Scientist: A phenylalanine sits at the end of a target helix, between a lysine and an aspartate. What does a nanobody need to bind around it? The target is a dinitrogenase iron-molybdenum cofactor biosynthesis domain-containing protein from Prolixibacter.

Target sequence: MKTIITSKGSELTALFEKRFGRAAYYCIYDENSESISFIPNEQANAHGGAGTNAAGKMLELGIERIVSGDIGPKAKDVLEKFDVEMISLTDTGQTIEQIIRQLKTK

Starting nanobody: QVKLEESGGGLVQAGGSLRLSCAASGRTSSIKAFGWFRQTPGKERELVAAIEWDDGSTHYADSVKGRFTISRDNAKSTVYLQMNSLKPEDTAVYYCAARSRYERTTYWGPGTQVTVSS

In silico complex, binder last:
Amino acid sequence: MKTIITSKGSELTALFEKRFGRAAYYCIYDENSESISFIPNEQANAHGGAGTNAAGKMLELGIERIVSGDIGPKAKDVLEKFDVEMISLTDTGQTIEQIIRQLKTK
Amino acid sequence: QVKLEESGGGLVQAGGSLRLSCAASGRTSSIKAFGWFRQTPGKERELVAAIEWDDGSTHYADSVKGRFTISRDNAKSTVYLQMNSLKPEDTAVYYCAARSRYERTTYWGPGTQVTVSS
């Protein structure tokens, strides 16, 4: 399963970012290969459509699940059409590494 | 397994129209949604339009709303993109994508070139 976690930075020690379309980075966790990588979000500062652009990016990357906080209604609509699982976290004090550890124990 | 094949691309003058088709074959009963994406050299692939297969609900990028229409033909397992009032900025390779509800896999076509001349 490929999971995206919205991140404030490009390291495992970075803090979780609750904003889906405006996150500075996306952490890609591939459970099958156990790989972890970070990509910058080039749309973070877009004047409009950041959430729907991010949703399209998730489909291009083959993402099956998103761990974020605030996903806008237009982005949510696209993600639901394409059957992408969405997990919303309210605790923004966690690091990317902590979140991945929680995903692994399941 | 789903295989996608786009057609209908080509060269057109600004202000003109084209209709893209995407034919799906294989296990097409598993398809949840189709999307049209486009990509220009040096840029990320962007979502242009999407349609949910069961209820026919649609989504459009702001840059194409009012000019492009996505539609479906359930009997032929085919999705269309009607592109009107074309602009040079619409020049791109257009890709069809389909999402399988069972595998949670996105299938992609090889793409079709659309070129809009001024």

Colleague: All structures and binding effects here come from computation, not measurement. Numbering runs sequentially along each chain, without an antibody scheme. That phenylalanine is the target's Phe82, flanked by Lys81 and Asp83. The binder's CDR loops gather there, while its framework meets target Leu59, Glu60 and Val78.

Scientist: Take binder threonine 58 to serine, in CDR2, where the threonine grazes target Lys81. Is it true that this candidate binds more poorly than our baseline, the starting design?

Colleague: No, predicted binding is comparable, so the baseline stands. Ser58 brushes target Asp77 and Lys81, and the missing methyl group seems to matter little.

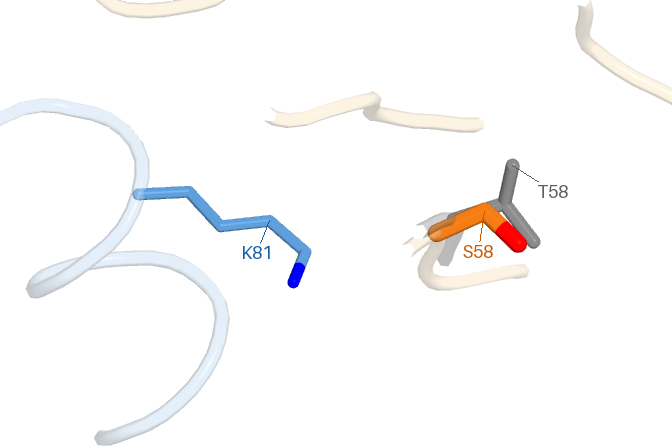
Threonine 58 to serine beside target Lys81, with the old side chain gray, the new one orange and the target blue. These views use one predicted model apiece and draw its polar contacts as dashes; a bond that most other predictions lack is treated as absent in the text.

Scientist: Binder Ser57, in CDR2, hydrogen-bonds to target Lys81. Should serine 57 to lysine be considered a downgrade?

Colleague: Yes, a predicted downgrade. Lys57 loses the bond and hardly reaches Lys81. A hydroxyl can accept a hydrogen bond from lysine, whereas another positive amine cannot, which probably explains the loss.

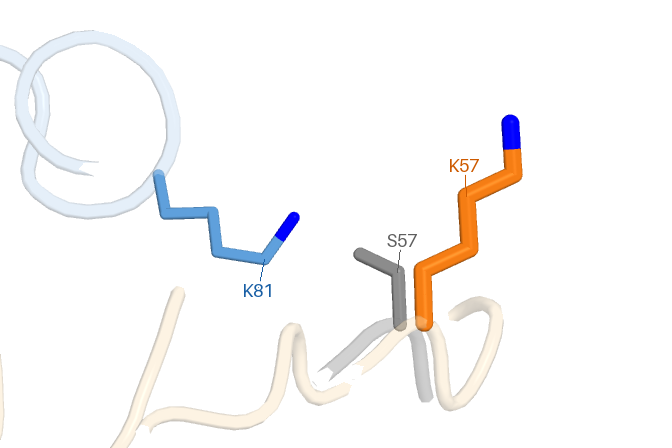
Serine 57 to lysine, with target Lys81.

Scientist: In CDR1, Ala33 rests against target Lys81 and Phe82. How would you classify alanine 33 to phenylalanine: affinity-enhancing, affinity-reducing or neutral?

Colleague: Strongly affinity-reducing, by prediction. No reliable bound arrangement emerges, so there are no new contacts to read. The ring is probably too large for the space the methyl fills.

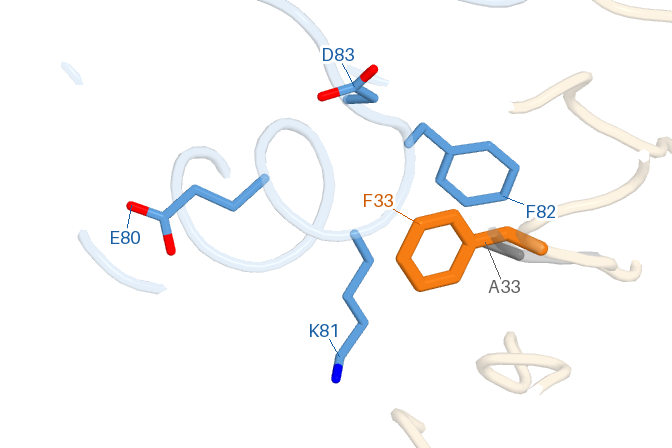
Alanine 33 to phenylalanine, with target Glu80, Lys81, Phe82 and Asp83.

Scientist: Now pair phenylalanine 34 to tyrosine, in CDR1, with glutamate 52 to asparagine, in CDR2. Phe34 skims target Phe82, and Glu52 lies against target Lys81. How does this candidate fare?

Colleague: It fares worse in the predictions. Both positions keep those contacts. Elsewhere, binder Lys32 gains a salt bridge to target Asp83, binder His59 meets target Lys74, and binder Thr106 hydrogen-bonds to the target backbone at Leu59. These gains don't explain the decline, and neither replacement can be blamed alone.

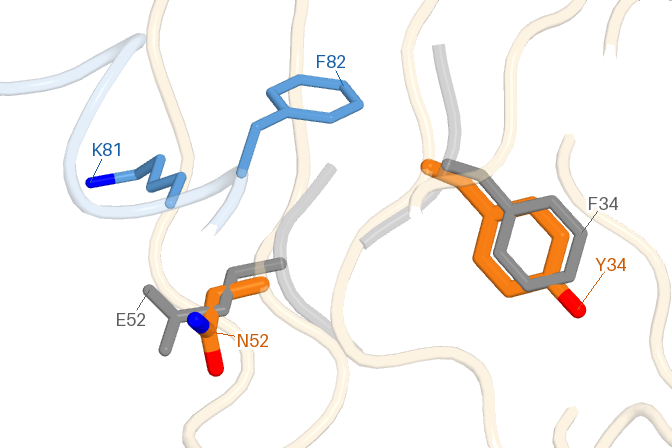
Glutamate 52 to asparagine and phenylalanine 34 to tyrosine, with target Lys81 and Phe82.

Scientist: Consider alanine 33 to asparagine with threonine 106 to glycine. Ala33 sits against target Lys81 and Phe82, while Thr106, in CDR3, just reaches target Leu59. The claim is that this binds better. Agree or disagree?

Colleague: Disagree; it is expected to bind far worse, with no dependable placement on the target. Asparagine might crowd the site, or glycine might loosen CDR3, but the pair doesn't separate those effects.

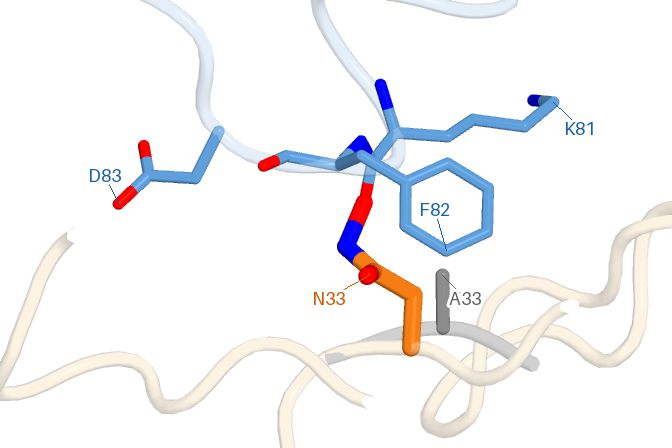
Alanine 33 to asparagine, with target Lys81, Phe82 and Asp83.

Scientist: Is it true that alanine 33 to aspartate, alone at that same contact with target Lys81 and Phe82, weakens binding?

Colleague: Yes, predicted binding falls sharply, and again no trustworthy complex forms. Despite the nearby lysine, burying a charge against an aromatic ring is probably costly. Every replacement here is also larger than alanine, which suggests a tight space.

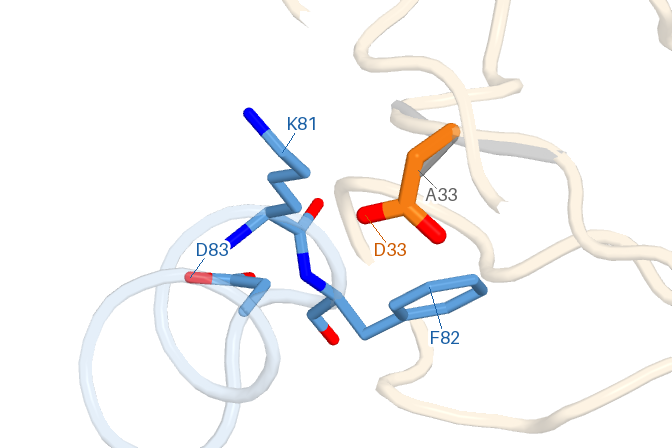
Alanine 33 to aspartate, overlaid on the earlier design's pose, with target Lys81, Phe82 and Asp83.

Scientist: Lys32, in CDR1, leans on target Lys81 and Asp83. Would lysine 32 to asparagine count as a downgrade?

Colleague: Yes, a computed downgrade. Asn32 hydrogen-bonds to the target backbone at Lys81, binder His59 picks up target Lys74, and binder Arg101 forms a salt bridge with target Asp83. These apparently don't make up for lysine's reach or charge.

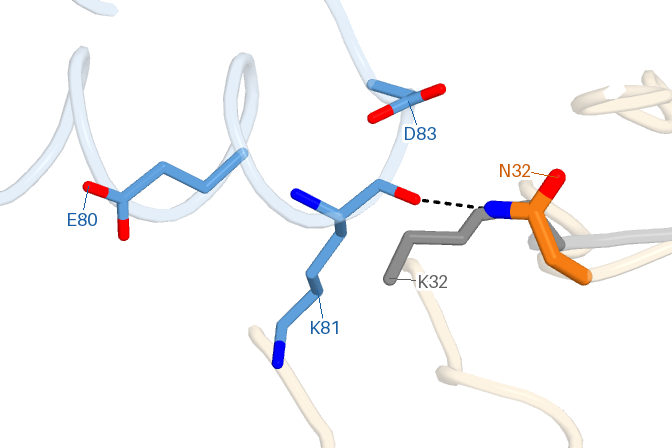
Lysine 32 to asparagine, with target Glu80, Lys81 and Asp83.

Scientist: Arg101, in CDR3, makes only glancing contact with target Asp83. How do you classify arginine 101 to lysine?

Colleague: Neutral for predicted affinity, so the starting design remains the baseline. Lys101 touches Asp83 just as lightly, and either positive side chain seems to serve here.

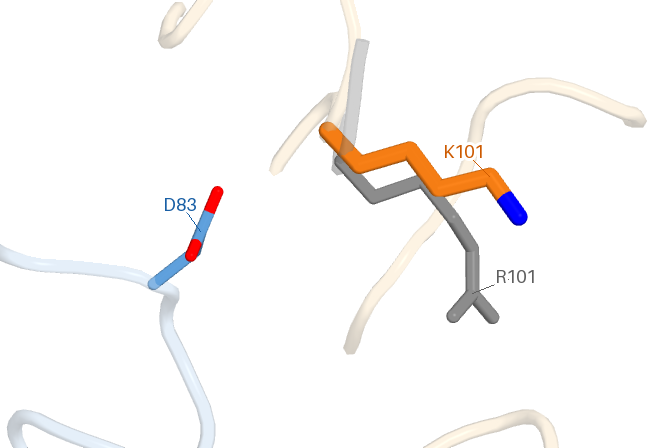
Arginine 101 to lysine, with target Asp83.

Scientist: How does glutamate 52 to aspartate fare together with arginine 99 to tyrosine? Binder Glu52 contacts target Lys81. Arg99, in CDR3, lies against target Phe82 and hydrogen-bonds to its backbone.

Colleague: It fares better in the predictions, and both replacements enter the baseline. Asp52 still contacts Lys81, while Tyr99 gives up the hydrogen bond and settles against target Phe82 and Asp83. Binder Lys32 and Ser57 each gain a backbone-involving hydrogen bond with target Lys81, and binder Arg104 trades packing for a salt bridge with target Glu64. An aromatic partner plausibly suits Phe82, though neither replacement is tested alone.

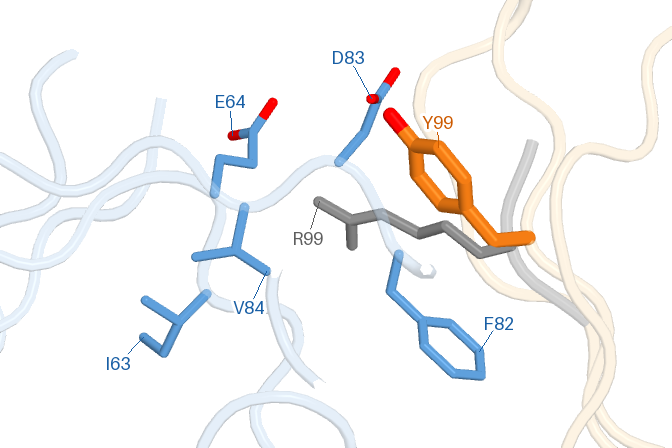
Arginine 99 to tyrosine, with target Ile63, Glu64, Phe82, Asp83 and Val84.

Scientist: Binder Ser57 now hydrogen-bonds to target Lys81 through both backbone and side chain. Is it true that serine 57 to threonine binds more poorly?

Colleague: No, modelled binding is comparable, and serine stays. Thr57 preserves both kinds of bond, presumably because it also carries a hydroxyl.

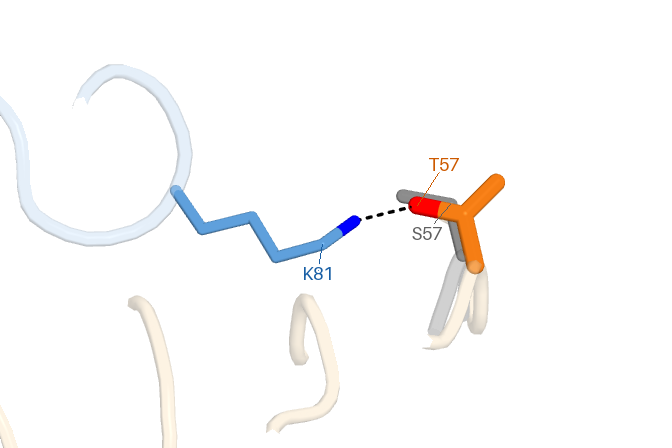
Serine 57 to threonine, with target Lys81.

Scientist: In this baseline, binder Phe34 grazes target Phe82, and binder Arg101 has a salt bridge to target Asp83. Is phenylalanine 34 to tyrosine plus arginine 101 to lysine a downgrade?

Colleague: Yes, a downgrade as modelled. Tyr34 still only grazes Phe82, and Lys101 loses the bridge. Tyr34 has now appeared in two poorer candidates, but the lost bridge could also be responsible, since Lys101 was neutral when there was no bridge to lose.

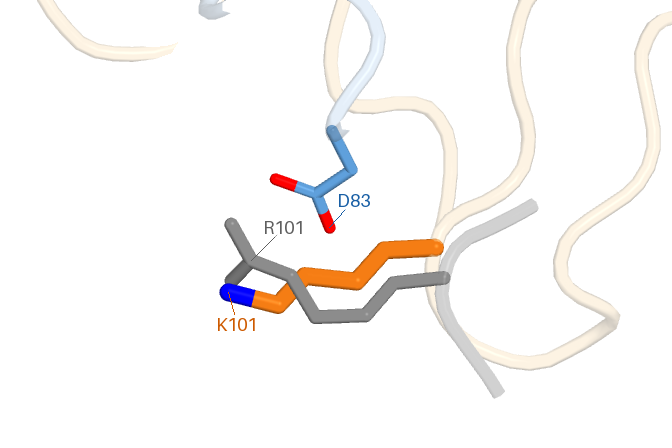
Arginine 101 to lysine, shown beside target Asp83.

Scientist: Binder Thr106 currently has no consistent contact with the target. How would you classify threonine 106 to isoleucine?

Colleague: Affinity-enhancing, by prediction, and it joins the baseline. Ile106 rests on target Leu59, while binder Lys32 gains a hydrogen bond to the target backbone at Glu80 and a salt bridge to Asp83. Exchanging a hydroxyl for more hydrocarbon probably lets this position cover the greasy leucine.

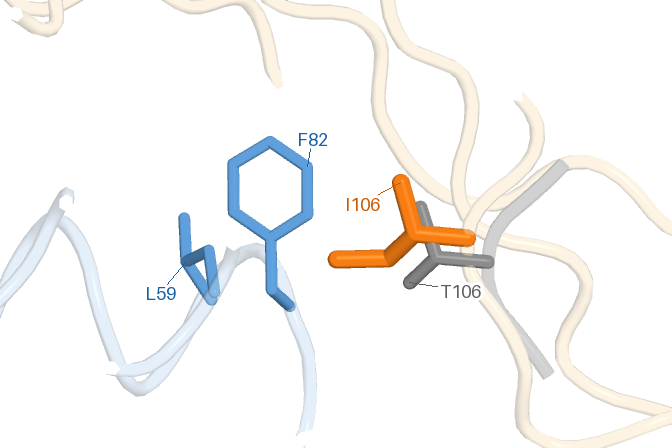
Threonine 106 to isoleucine, with target Leu59 and Phe82.

Scientist: Ser100, in CDR3, also lacks a lasting target contact. The claim is that serine 100 to phenylalanine binds better. Agree or disagree?

Colleague: Agree, it is predicted to bind better, and it is carried forward. Yet Phe100 has no lasting contact either, and binder Lys32 loses its new links to target Glu80 and Asp83. The contacts don't explain the gain; an effect on loop shape is only a guess.

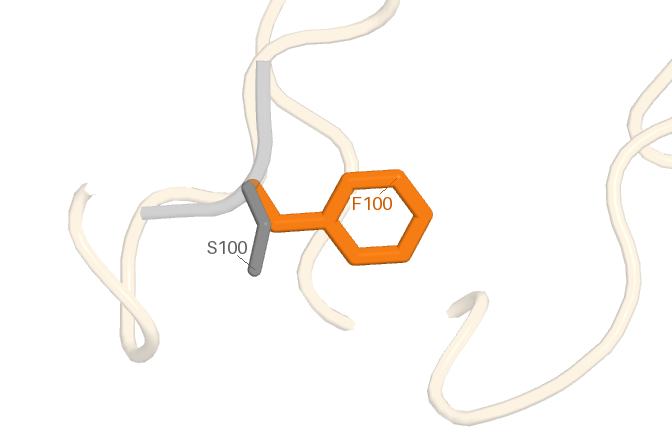
Serine 100 to phenylalanine, with no target residue close enough to draw.

Scientist: Return to binder Ser57, with its backbone and side-chain bonds to target Lys81. Is it true that serine 57 to isoleucine weakens binding?

Colleague: Yes, computed binding is weaker. Ile57 keeps only the backbone bond, and binder Ala50 loses its packing against target Phe82. With threonine tolerated but lysine and isoleucine disfavored, the hydroxyl looks like the useful feature.

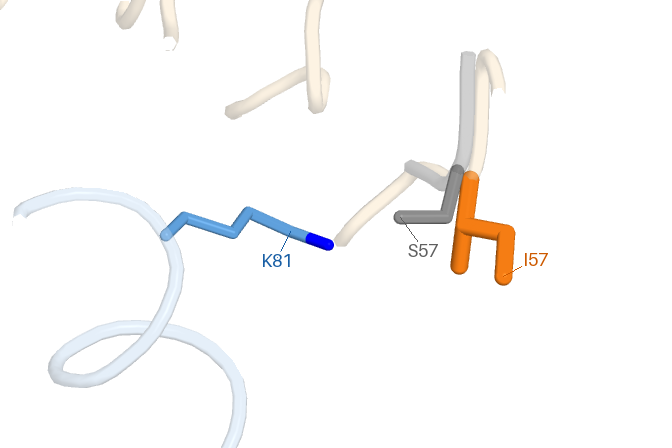
Serine 57 to isoleucine, with target Lys81.

Scientist: Binder Thr58 lightly touches target Asp77 and Lys81. Should threonine 58 to glutamate be considered a downgrade?

Colleague: No, essentially a lateral move in the predictions, so threonine stays. Glu58 has the same faint contacts. As with serine, the position seems too peripheral to matter much.

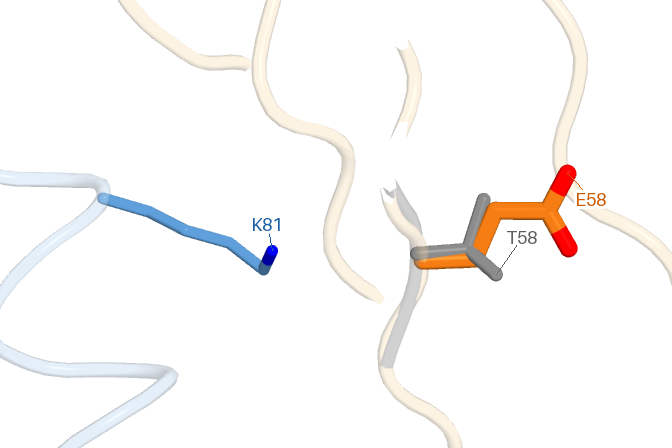
Threonine 58 to glutamate, with target Lys81.

Scientist: Classify lysine 32 to histidine with arginine 101 to glutamine. Binder Lys32 hydrogen-bonds to the target backbone at Lys81, and binder Arg101 now only brushes target Asp83.

Colleague: Affinity-reducing, as computed. His32 loses the bond and scarcely meets Lys81, although Gln101 gains a hydrogen bond to Asp83. Losing lysine may be the cost, as with asparagine earlier, but both replacements remove positive charge near that aspartate.

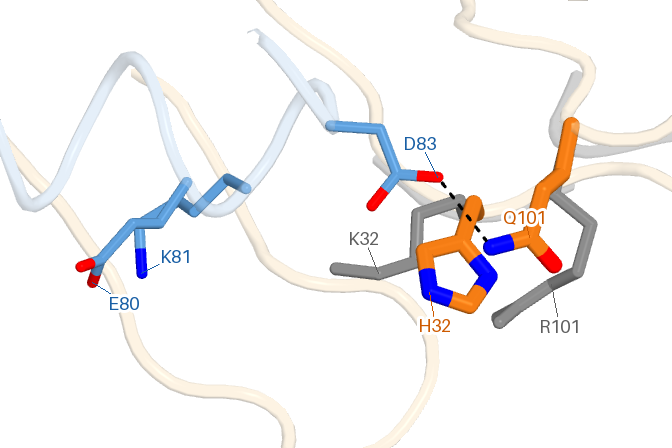
Lysine 32 to histidine and arginine 101 to glutamine, with target Glu80, Lys81 and Asp83.

Scientist: Ala50, in CDR2, sits against target Phe82. How does alanine 50 to glycine fare?

Colleague: It fares far worse in the predictions, which give no reliable binding geometry. Removing the methyl may leave a gap beside the ring or make the binder's backbone too flexible.

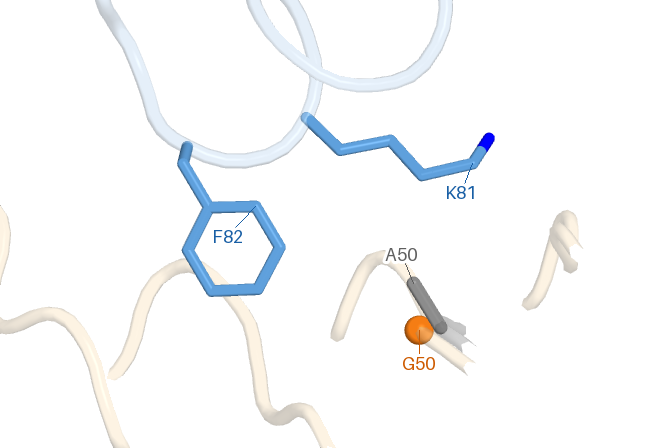
Alanine 50 to glycine, with target Lys81 and Phe82.

Scientist: Which design comes out best overall?

Colleague: The one combining glutamate 52 to aspartate, arginine 99 to tyrosine, threonine 106 to isoleucine and serine 100 to phenylalanine. It is predicted to bind far better than the start, with a confidently modelled interface.

Final sequence: QVKLEESGGGLVQAGGSLRLSCAASGRTSSIKAFGWFRQTPGKERELVAAIDWDDGSTHYADSVKGRFTISRDNAKSTVYLQMNSLKPEDTAVYYCAAYFRYERTIYWGPGTQVTVSS

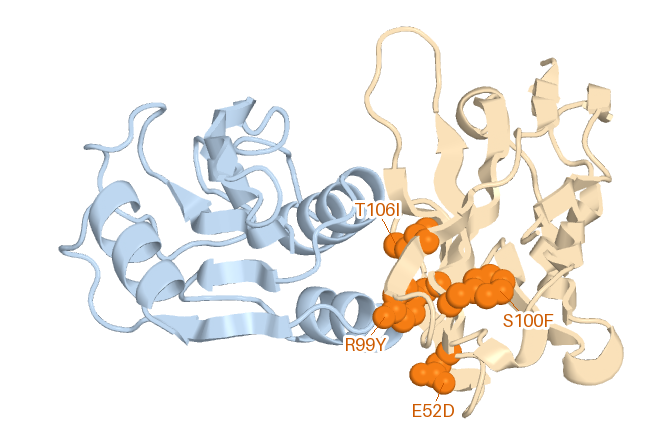
The whole final complex, with the target pale blue, the binder pale orange and the side chains that differ from the start as orange spheres.

Scientist: So what does this target want from a binder?

Colleague: The predictions favor a close, largely nonpolar fit around target Phe82. The binder supplies small alanines at 33 and 50, hydrophobic Ile106, which also covers target Leu59, and aromatic Tyr99, whose benefit is seen only alongside Asp52. Around target Lys81, they favor a hydroxyl at binder position 57 and lysine at 32. Binder Phe100 is favored for reasons the contacts don't reveal.

The modelled interface also uses binder Phe37 against target Gly56 and Leu59, binder Leu47 and His59 against target Val78, and binder Arg45 and Trp108 against target Glu60. Salt bridges join binder Asp62 and Arg104 to target Lys74 and Glu64, respectively. No candidate tests those binder positions.

Binder position 58 tolerates serine or glutamate, while tyrosine at 34 remains suspect. Above all, the predictions argue against adding bulk or charge at 33, removing the methyl at 50, or giving up the hydroxyl at 57 or the lysine at 32.